A phenylalanine flanked by methionines marks the binding site on this target, an HPt domain-containing protein from Eubacteriales. The site is mostly helical, with charged and polar side chains around a hydrophobic middle. The binder is a 116-residue nanobody, followed here through a ranked series of variants. All structures and outcomes are computed predictions, and none has been checked by experiment.

Target sequence: MDDFERIFEAYGADYQVTLGRFMGNRKMYMKFLGMLFQDENLSKLGDALEQGDMTSAFEAAHTLKGVTGNMGLTPLYDAVCTIVEPLRTGEDREDYTKMYEDVCRQFKRAEKLRADLAEISE

Starting nanobody: EVQLVESGGGLVQPGRSLTLSCAASGFVILLVVTGWYRQAPGKQRELVAAIGYKWTFYADSVKGRFTISRDNAKNSIYLQMNSLRPEDTALYYCAASGRTTGATYWGQGTQVTVSS

This is the structural model for those sequences.
Amino acid sequence: MDDFERIFEAYGADYQVTLGRFMGNRKMYMKFLGMLFQDENLSKLGDALEQGDMTSAFEAAHTLKGVTGNMGLTPLYDAVCTIVEPLRTGEDREDYTKMYEDVCRQFKRAEKLRADLAEISE
Amino acid sequence: EVQLVESGGGLVQPGRSLTLSCAASGFVILLVVTGWYRQAPGKQRELVAAIGYKWTFYADSVKGRFTISRDNAKNSIYLQMNSLRPEDTALYYCAASGRTTGATYWGQGTQVTVSS
Repeated sequence: MDDFERIFEAYGADYQVTLGRFMGNRKMYMKFLGMLFQDENLSKLGDALEQGDMTSAFEAAHTLKGVTGNMGLTPLYDAVCTIVEPLRTGEDREDYTKMYEDVCRQFKRAEKLRADLAEISE
Repeated sequence: EVQLVESGGGLVQPGRSLTLSCAASGFVILLVVTGWYRQAPGKQRELVAAIGYKWTFYADSVKGRFTISRDNAKNSIYLQMNSLRPEDTALYYCAASGRTTGATYWGQGTQVTVSS
């Protein structure tokens, strides 16, 4: 088990399954991982929740679910799934802000993962 | 049952274009990484292009010449190959990865031959 796999697993993700989705190609994985943190859907989700726009919030959260799931970022994916489900039906809830803060926290953890992986890939 | 069926290969002259198609069944291509690999005689299979949920990846040798795209309604991916060169001659495979298992599924391949 090399440092890439060790760091990835320590984050809480399944290396074999995830990299298998990317046909074992770490270069492709790292490019897509970098693009996740340039994506605007996290800020779009926050903006939509602040405005009470449940349709836009669901669309942003659903996109994040797709990309984070594709990337195998399990802790982040789980946090996104938690907020997506009530948004899917437009459920009136008082804890959307807390759910969003959890997503943001997990997003920061995932960005640290990206940075750590990028550092050892040099 | 997962199936990937390629089509669109053929014999073409250098500088011409081809479009490869890959129809998928047994899974939803939007939810997985799919793409194109190629294998020339005596060489290892190499990644040509891939498309994930939102983003694309290209091998350096094909950037600017090849374009991968997806049609979710037809559950298909395509490879537009422009400015073809003799070194693009290969058996081209469609590939997809299982979301849960990470296993890669392959089509049977479609031959592209670029020669004068």

Numbering runs sequentially along each chain, with no antibody scheme. At the start, the nanobody's CDR2 residues Trp55 and Phe57 cover that phenylalanine, target Phe32, while its framework meets target Met23 and Met28 and its CDR3 lies along target Arg21. Each round is compared with the parent, the best design so far.

## Round 1: positions 57 and 102

What happens on changing phenylalanine 57 to tryptophan in CDR2 and glycine 102 to alanine in CDR3?

Predicted binding is much weaker, and the parent stays. Binder Phe57 rests against target Lys27, Met28, Lys31 and Phe32, while binder Gly102 only grazes the surface. A larger ring may fit poorly, but the variant cannot be placed reliably, and either mutation could be responsible.

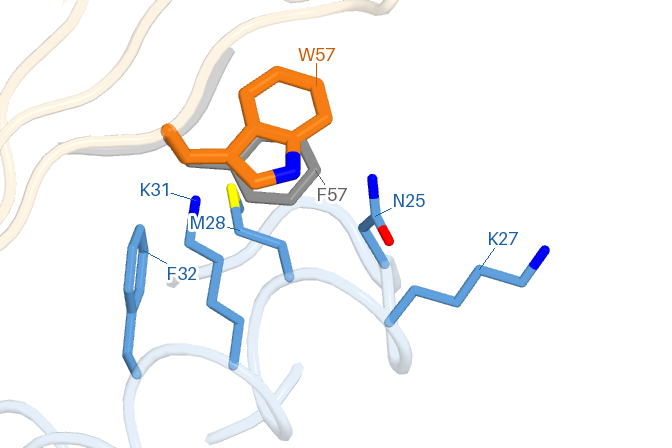
Phenylalanine 57 to tryptophan, with the old side chain gray, the new one orange, and target residues including Met28, Lys31 and Phe32 blue. Throughout, dashed lines are the polar contacts of just the one model drawn; only those that persist from model to model count as bonds in the text.

## Round 2: positions 50 and 53

How do alanine 50 to valine and tyrosine 53 to glutamine, both in CDR2, fare?

The pair scores below the parent and is dropped. Binder Ala50 touches target Met28, and binder Tyr53 lies against target Gly66, Val67 and Asn70. Losing the aromatic ring may cost packing, though no dependable structure confirms it.

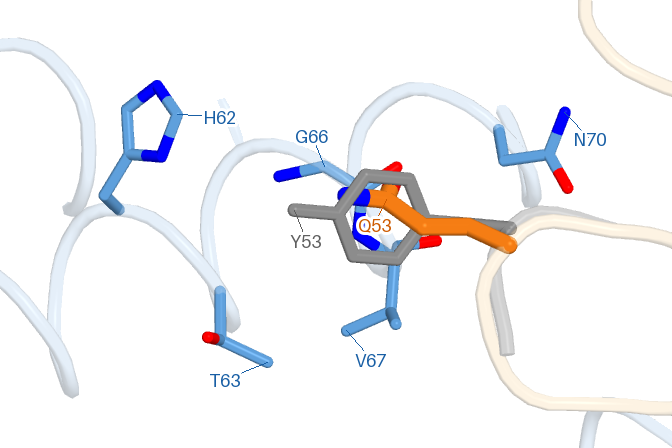
Tyrosine 53 to glutamine, overlaid on the parent's pose near target Gly66, Val67 and Asn70.

## Round 3: positions 50 and 102

What about alanine 50 to glycine with glycine 102 to arginine?

Computed binding goes up sharply, and both mutations are kept. Binder Gly50 largely lets go of target Met28, while binder Arg102 reaches target Val17. Nearby, binder Tyr53 trades target Gly66 and Asn70 for a hydrogen bond to Asp39, and binder Lys54 gains a salt bridge to target Glu40. These polar contacts may explain the gain, which cannot be assigned to one mutation.

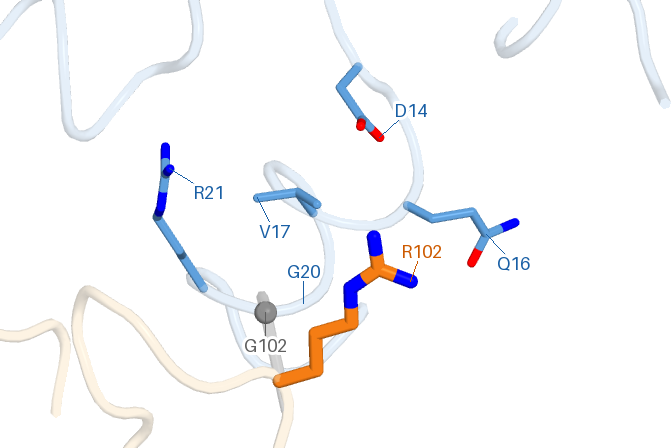
Glycine 102 to arginine, beside target Val17, Gly20 and Arg21.

## Round 4: position 35

What does glycine 35 to leucine do in CDR1?

It scores far below the parent and is discarded. Binder Gly35 just brushes target Met23. The variant's placement is uncertain, but a leucine plausibly takes space that the methionine needs.

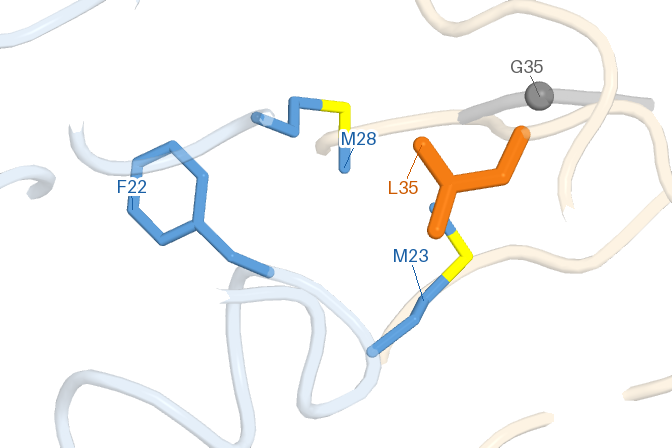
Glycine 35 to leucine, overlaid on the parent's pose near target Phe22, Met23 and Met28.

## Round 5: position 96

How does alanine 96 to phenylalanine in CDR3 compare?

Predicted binding is about the same, so the parent stays. The alanine has only marginal contact with target Met23, and the ring finds no lasting partner, so the extra hydrophobic surface apparently goes unused.

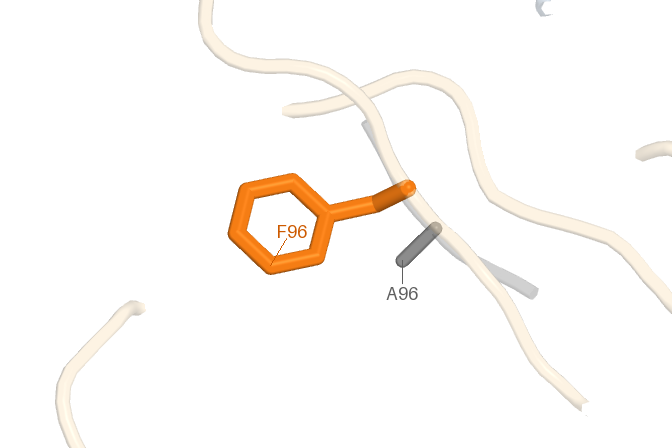
Alanine 96 to phenylalanine, with no target residue close enough to draw.

## Round 6: positions 52 and 57

What follows from glycine 52 to threonine and phenylalanine 57 to aspartate in CDR2?

Computed binding goes down steeply, and neither is kept. Binder Thr52 meets target Phe32, and binder Asp57 forms a salt bridge with target Lys31. However, the old ring's packing against target Lys27 and Met28 disappears, and binder Lys63 comes close to the like-charged target Lys31. The new ion pair probably cannot repay those costs.

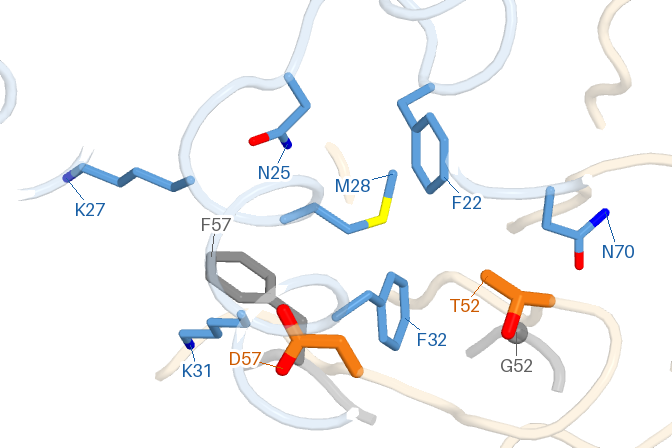
Phenylalanine 57 to aspartate and glycine 52 to threonine, with target Met28, Lys31 and Phe32.

## Round 7: positions 52 and 53

Where do glycine 52 to phenylalanine and tyrosine 53 to glycine leave the design?

It scores about level with the parent, which stays. Binder Phe52 gains contact with target Phe32 and Asn70. Removing binder Tyr53 gives up hydrogen bonds to target Asp39 and Asn41 and packing against Thr63 and Val67, and the salt bridge to target Glu40 also goes. Gains and losses may cancel.

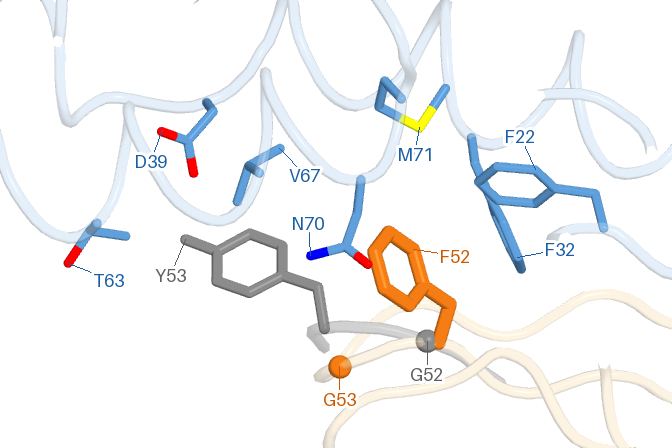
Glycine 52 to phenylalanine and tyrosine 53 to glycine, among target Phe32, Asp39, Val67 and Asn70.

## Round 8: positions 53 and 54

What if tyrosine 53 to glycine comes with lysine 54 to glycine?

This is expected to reduce affinity greatly, and the parent stands. No reliable complex emerges. The two deleted side chains engage target Asp39, Glu40 and Asn41, so CDR2 probably loses its hold on this acidic edge.

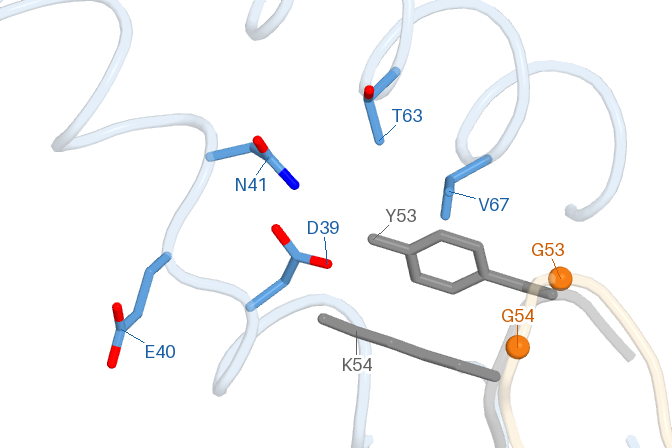
Tyrosine 53 and lysine 54 to glycine, near target Asp39, Glu40 and Asn41.

## Round 9: positions 53 and 95

How does the design respond to tyrosine 53 to asparagine plus alanine 95 to lysine in CDR3?

Predicted binding is far weaker, and both are dropped. Asparagine lacks tyrosine's reach, and the lysine puts a charge near the hydrophobic target Met23. Either could hurt, but the modelled complex is too uncertain to tell.

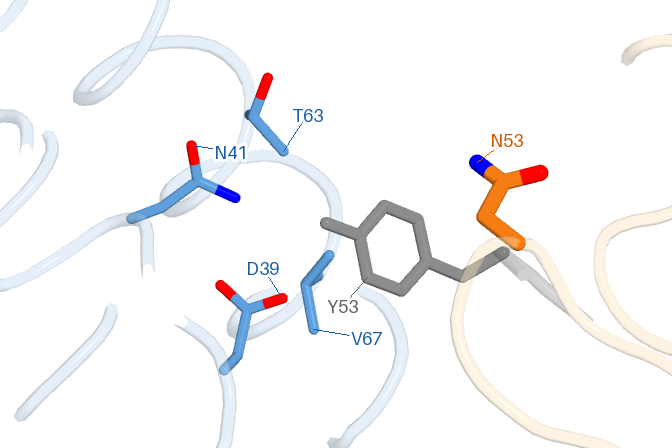
Tyrosine 53 to asparagine, overlaid on the parent's pose near target Asp39, Asn41, Thr63 and Val67.

## Round 10: position 53

What is the effect of tyrosine 53 to arginine alone?

Computed binding goes down heavily, so tyrosine stays. Arginine might seem a natural partner for target Asp39, yet the variant finds no convincing placement. A flexible, charged chain seemingly cannot replace a ring that both hydrogen-bonds and lies against target Thr63 and Val67.

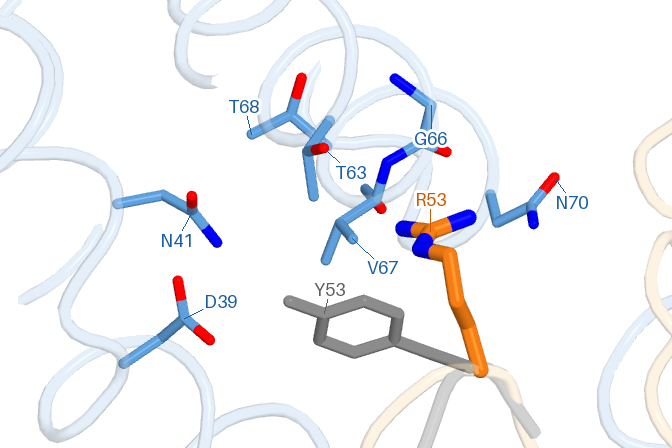
Tyrosine 53 to arginine, overlaid on the parent's pose near target Asp39, Thr63 and Val67.

## Round 11: positions 54 and 99

What comes of lysine 54 to glycine with arginine 99 to threonine in CDR3?

The variant scores far below the parent and is set aside. Glycine cannot make binder Lys54's salt bridge to target Glu40. Binder Arg99 bonds to target Arg21 through its backbone, which threonine could in principle also do, but without a trustworthy structure the effects remain entangled.

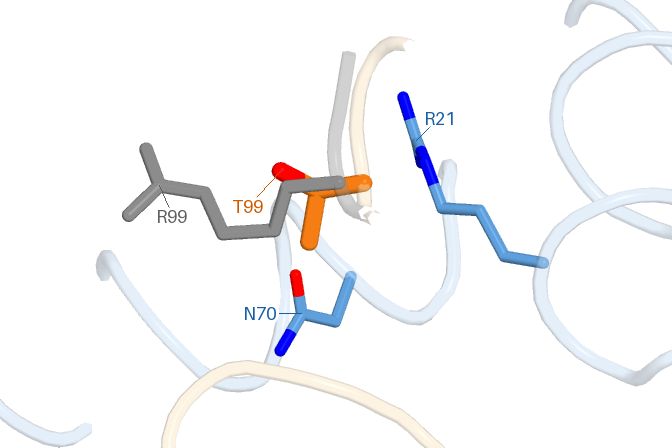
Arginine 99 to threonine, overlaid on the parent's pose near target Arg21 and Asn70.

## Round 12: positions 50 and 102

How about glycine 50 to serine and arginine 102 to threonine?

Together they are expected to reduce affinity sharply, and neither is kept. Serine brings a hydroxyl near the nonpolar target Met28 and Phe32, and threonine may fall short of target Val17. Both explanations are tentative, as the variant's position is unresolved.

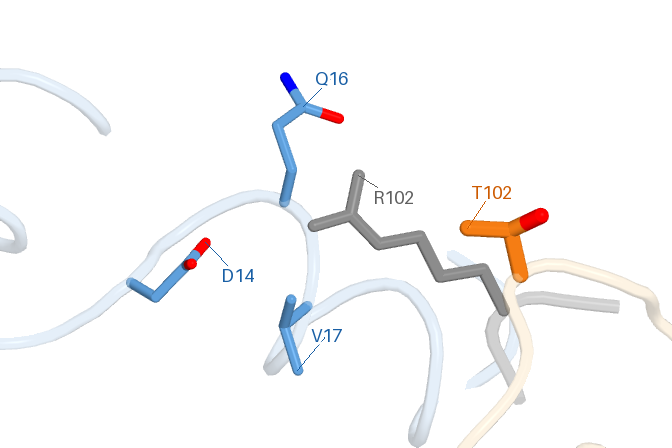
Arginine 102 to threonine, overlaid on the parent's pose near target Asp14, Gln16 and Val17.

## Round 13: positions 29 and 53

What happens when isoleucine 29 to phenylalanine in CDR1 accompanies tyrosine 53 to arginine?

Predicted binding is much weaker, with no credible bound structure, and the parent stays. Binder Ile29 has no regular target partner. The arginine caused a large drop alone in round 10, so it probably suffices here.

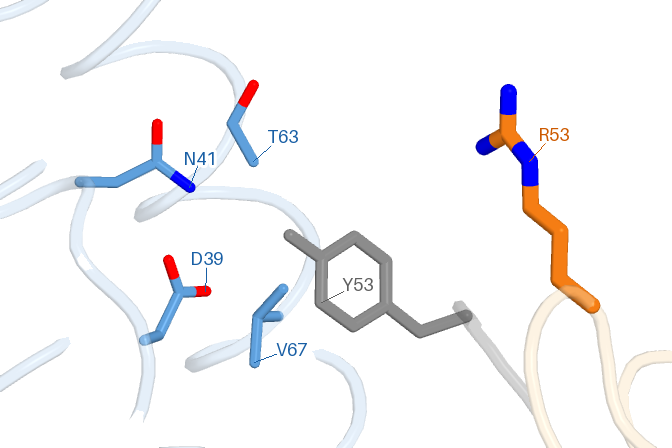
Tyrosine 53 to arginine, with target Asp39, Asn41, Thr63 and Val67.

## Round 14: positions 50, 52 and 53

How do glycine 50 to methionine, glycine 52 to tyrosine and tyrosine 53 to methionine combine?

Computed binding is essentially unchanged, and none is carried forward. Binder Met50 contacts target Met23 and Met28, and binder Tyr52 contacts target Phe32 and Asn70. Binder Met53 still touches target Val67 but lacks the tyrosine's hydrogen bonds, a loss that may offset the added packing.

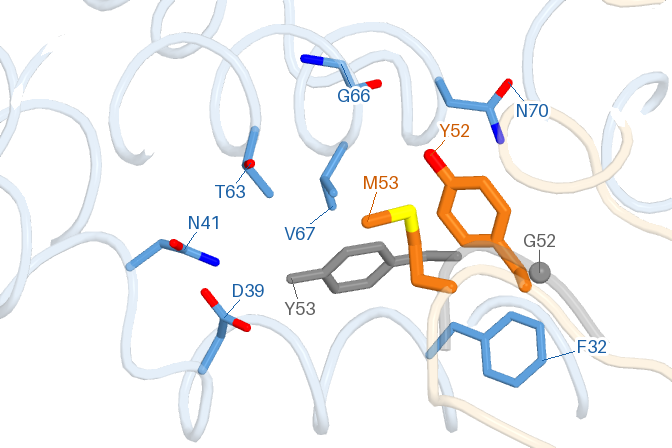
Tyrosine 53 to methionine and glycine 52 to tyrosine, among target Phe32, Asp39, Val67 and Asn70.

## Round 15: position 52

What does glycine 52 to phenylalanine do by itself?

It scores far above the parent and replaces it. Where glycine hardly reached target Phe32, the ring nestles among target Phe22, Phe32, Val67, Asn70 and Met71, apparently filling a largely hydrophobic pocket. The round 7 variant differs only in lacking binder Tyr53, so the predicted gain depends on having both rings.

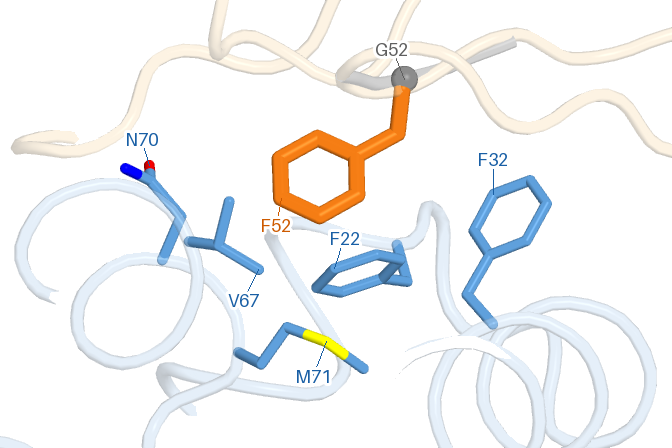
Glycine 52 to phenylalanine, among target Phe22, Phe32, Val67, Asn70 and Met71.

## Round 16: positions 31, 97 and 102

What results from leucine 31 to tyrosine in CDR1, with serine 97 to threonine and arginine 102 to glycine in CDR3?

Predicted binding is stronger, and all three are kept. Binder Thr97 still lies against target Arg21, adding a hydrogen bond to its backbone and contact with target Met23. Binder Tyr31 touches target Gly66 as leucine did, and binder Arg102 was by now only skimming target Gln16. Threonine's extra methyl is a plausible contributor, but it is not tested alone.

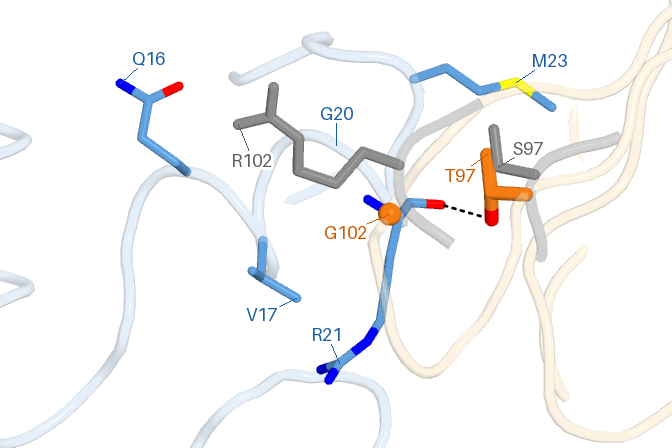
Serine 97 to threonine and arginine 102 to glycine, near target Gln16, Arg21 and Met23.

## Round 17: position 98

How does glycine 98 to asparagine in CDR3 fare?

It scores much like the parent and is not adopted. Either residue only grazes target Arg21. Neighboring binder Arg99 gains a hydrogen bond to target Asn70, without evident benefit.

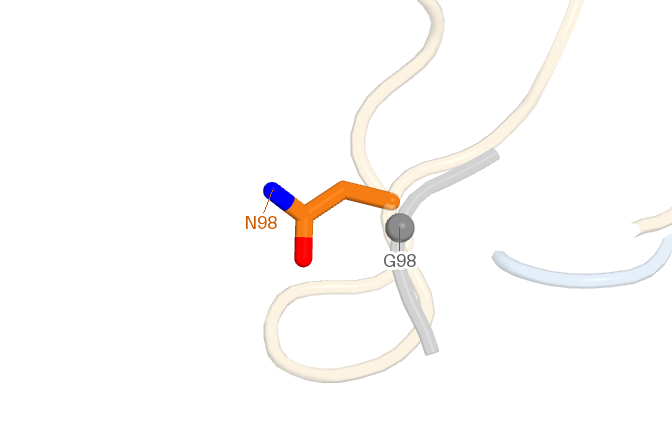
Glycine 98 to asparagine, with no target residue near enough to show.

## Round 18: positions 29 and 50

What about isoleucine 29 to alanine with glycine 50 to alanine?

The pair is expected to enhance affinity and becomes the parent. Binder Ala50 sets its methyl against target Met28, while position 29 still has no steady partner. Binder Val32 gains contact with target Arg21, Phe22 and Asn70, although binder Val33 and Leu47 lose some packing. Either the methyl or a resettled CDR1 could explain the gain.

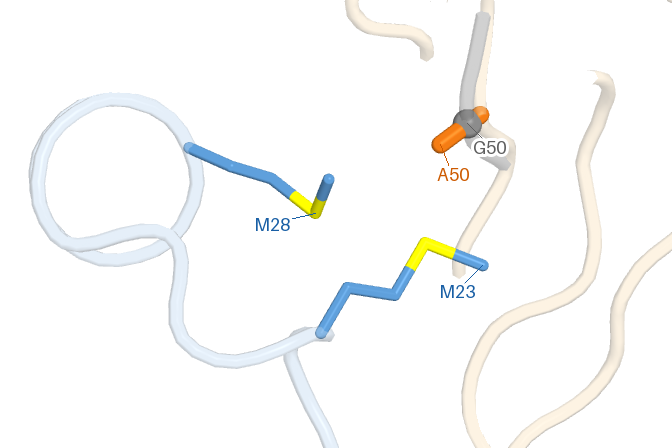
Glycine 50 to alanine, beside target Met23 and Met28.

## Round 19: positions 52 and 55

What follows from phenylalanine 52 to methionine and tryptophan 55 to valine in CDR2?

Computed binding goes down markedly, and the parent stays. Binder Met52 misses target Phe22 and Val67, while binder Val55 picks up target Lys31 but loses Leu36, Asp39 and Val67. Both remain hydrophobic, which suggests that the rings' size and shape matter too.

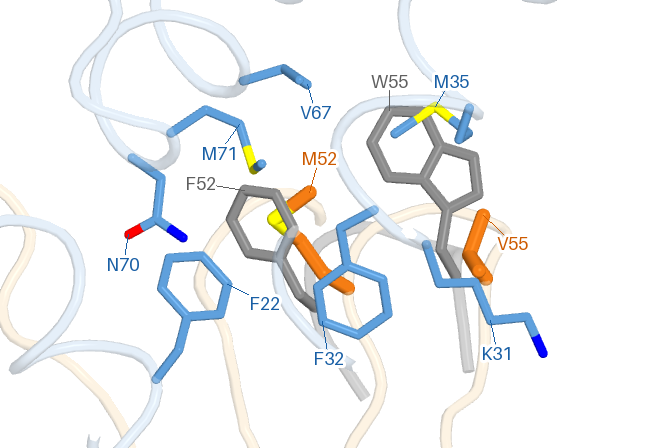
Phenylalanine 52 to methionine and tryptophan 55 to valine, among target Phe22, Phe32, Met35 and Val67.

## What the target asks of a binder

The round 18 design is the overall best, scoring far above the start with a confidently predicted interface. Its net mutations are isoleucine 29 to alanine, leucine 31 to tyrosine, glycine 52 to phenylalanine and serine 97 to threonine.

Final nanobody: EVQLVESGGGLVQPGRSLTLSCAASGFVALYVVTGWYRQAPGKQRELVAAIFYKWTFYADSVKGRFTISRDNAKNSIYLQMNSLRPEDTALYYCAATGRTTGATYWGQGTQVTVSS

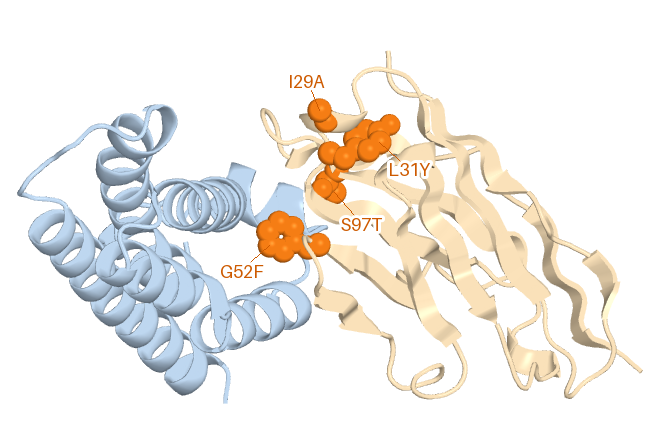
The final complex, with the target pale blue, the binder pale orange and side chains that differ from the start as orange spheres.

The predictions favor an aromatic CDR2. Binder Phe52 fills the space among target Phe22, Phe32, Val67 and Met71, while binder Trp55 and Phe57 cover the helix around target Phe32. At the acidic edge, binder Tyr53 combines packing with hydrogen bonds to target Asp39 and Asn41, and binder Lys54 pairs with target Asp39 and Glu40. Compact binder residues Val32, Val33, Ala50 and Thr97, along with Tyr37 and the backbone of Arg99, hold the target stretch from Arg21 to Met28.

The predictions disfavor leucine at binder position 35, arginine at 53, and the tested combinations that remove Lys54, Trp55 or Phe57. Larger side chains at 96 and 98 bring no computed gain. Added bulk is favored where it fills the hydrophobic pocket and leaves the neighboring tyrosine and lysine in place.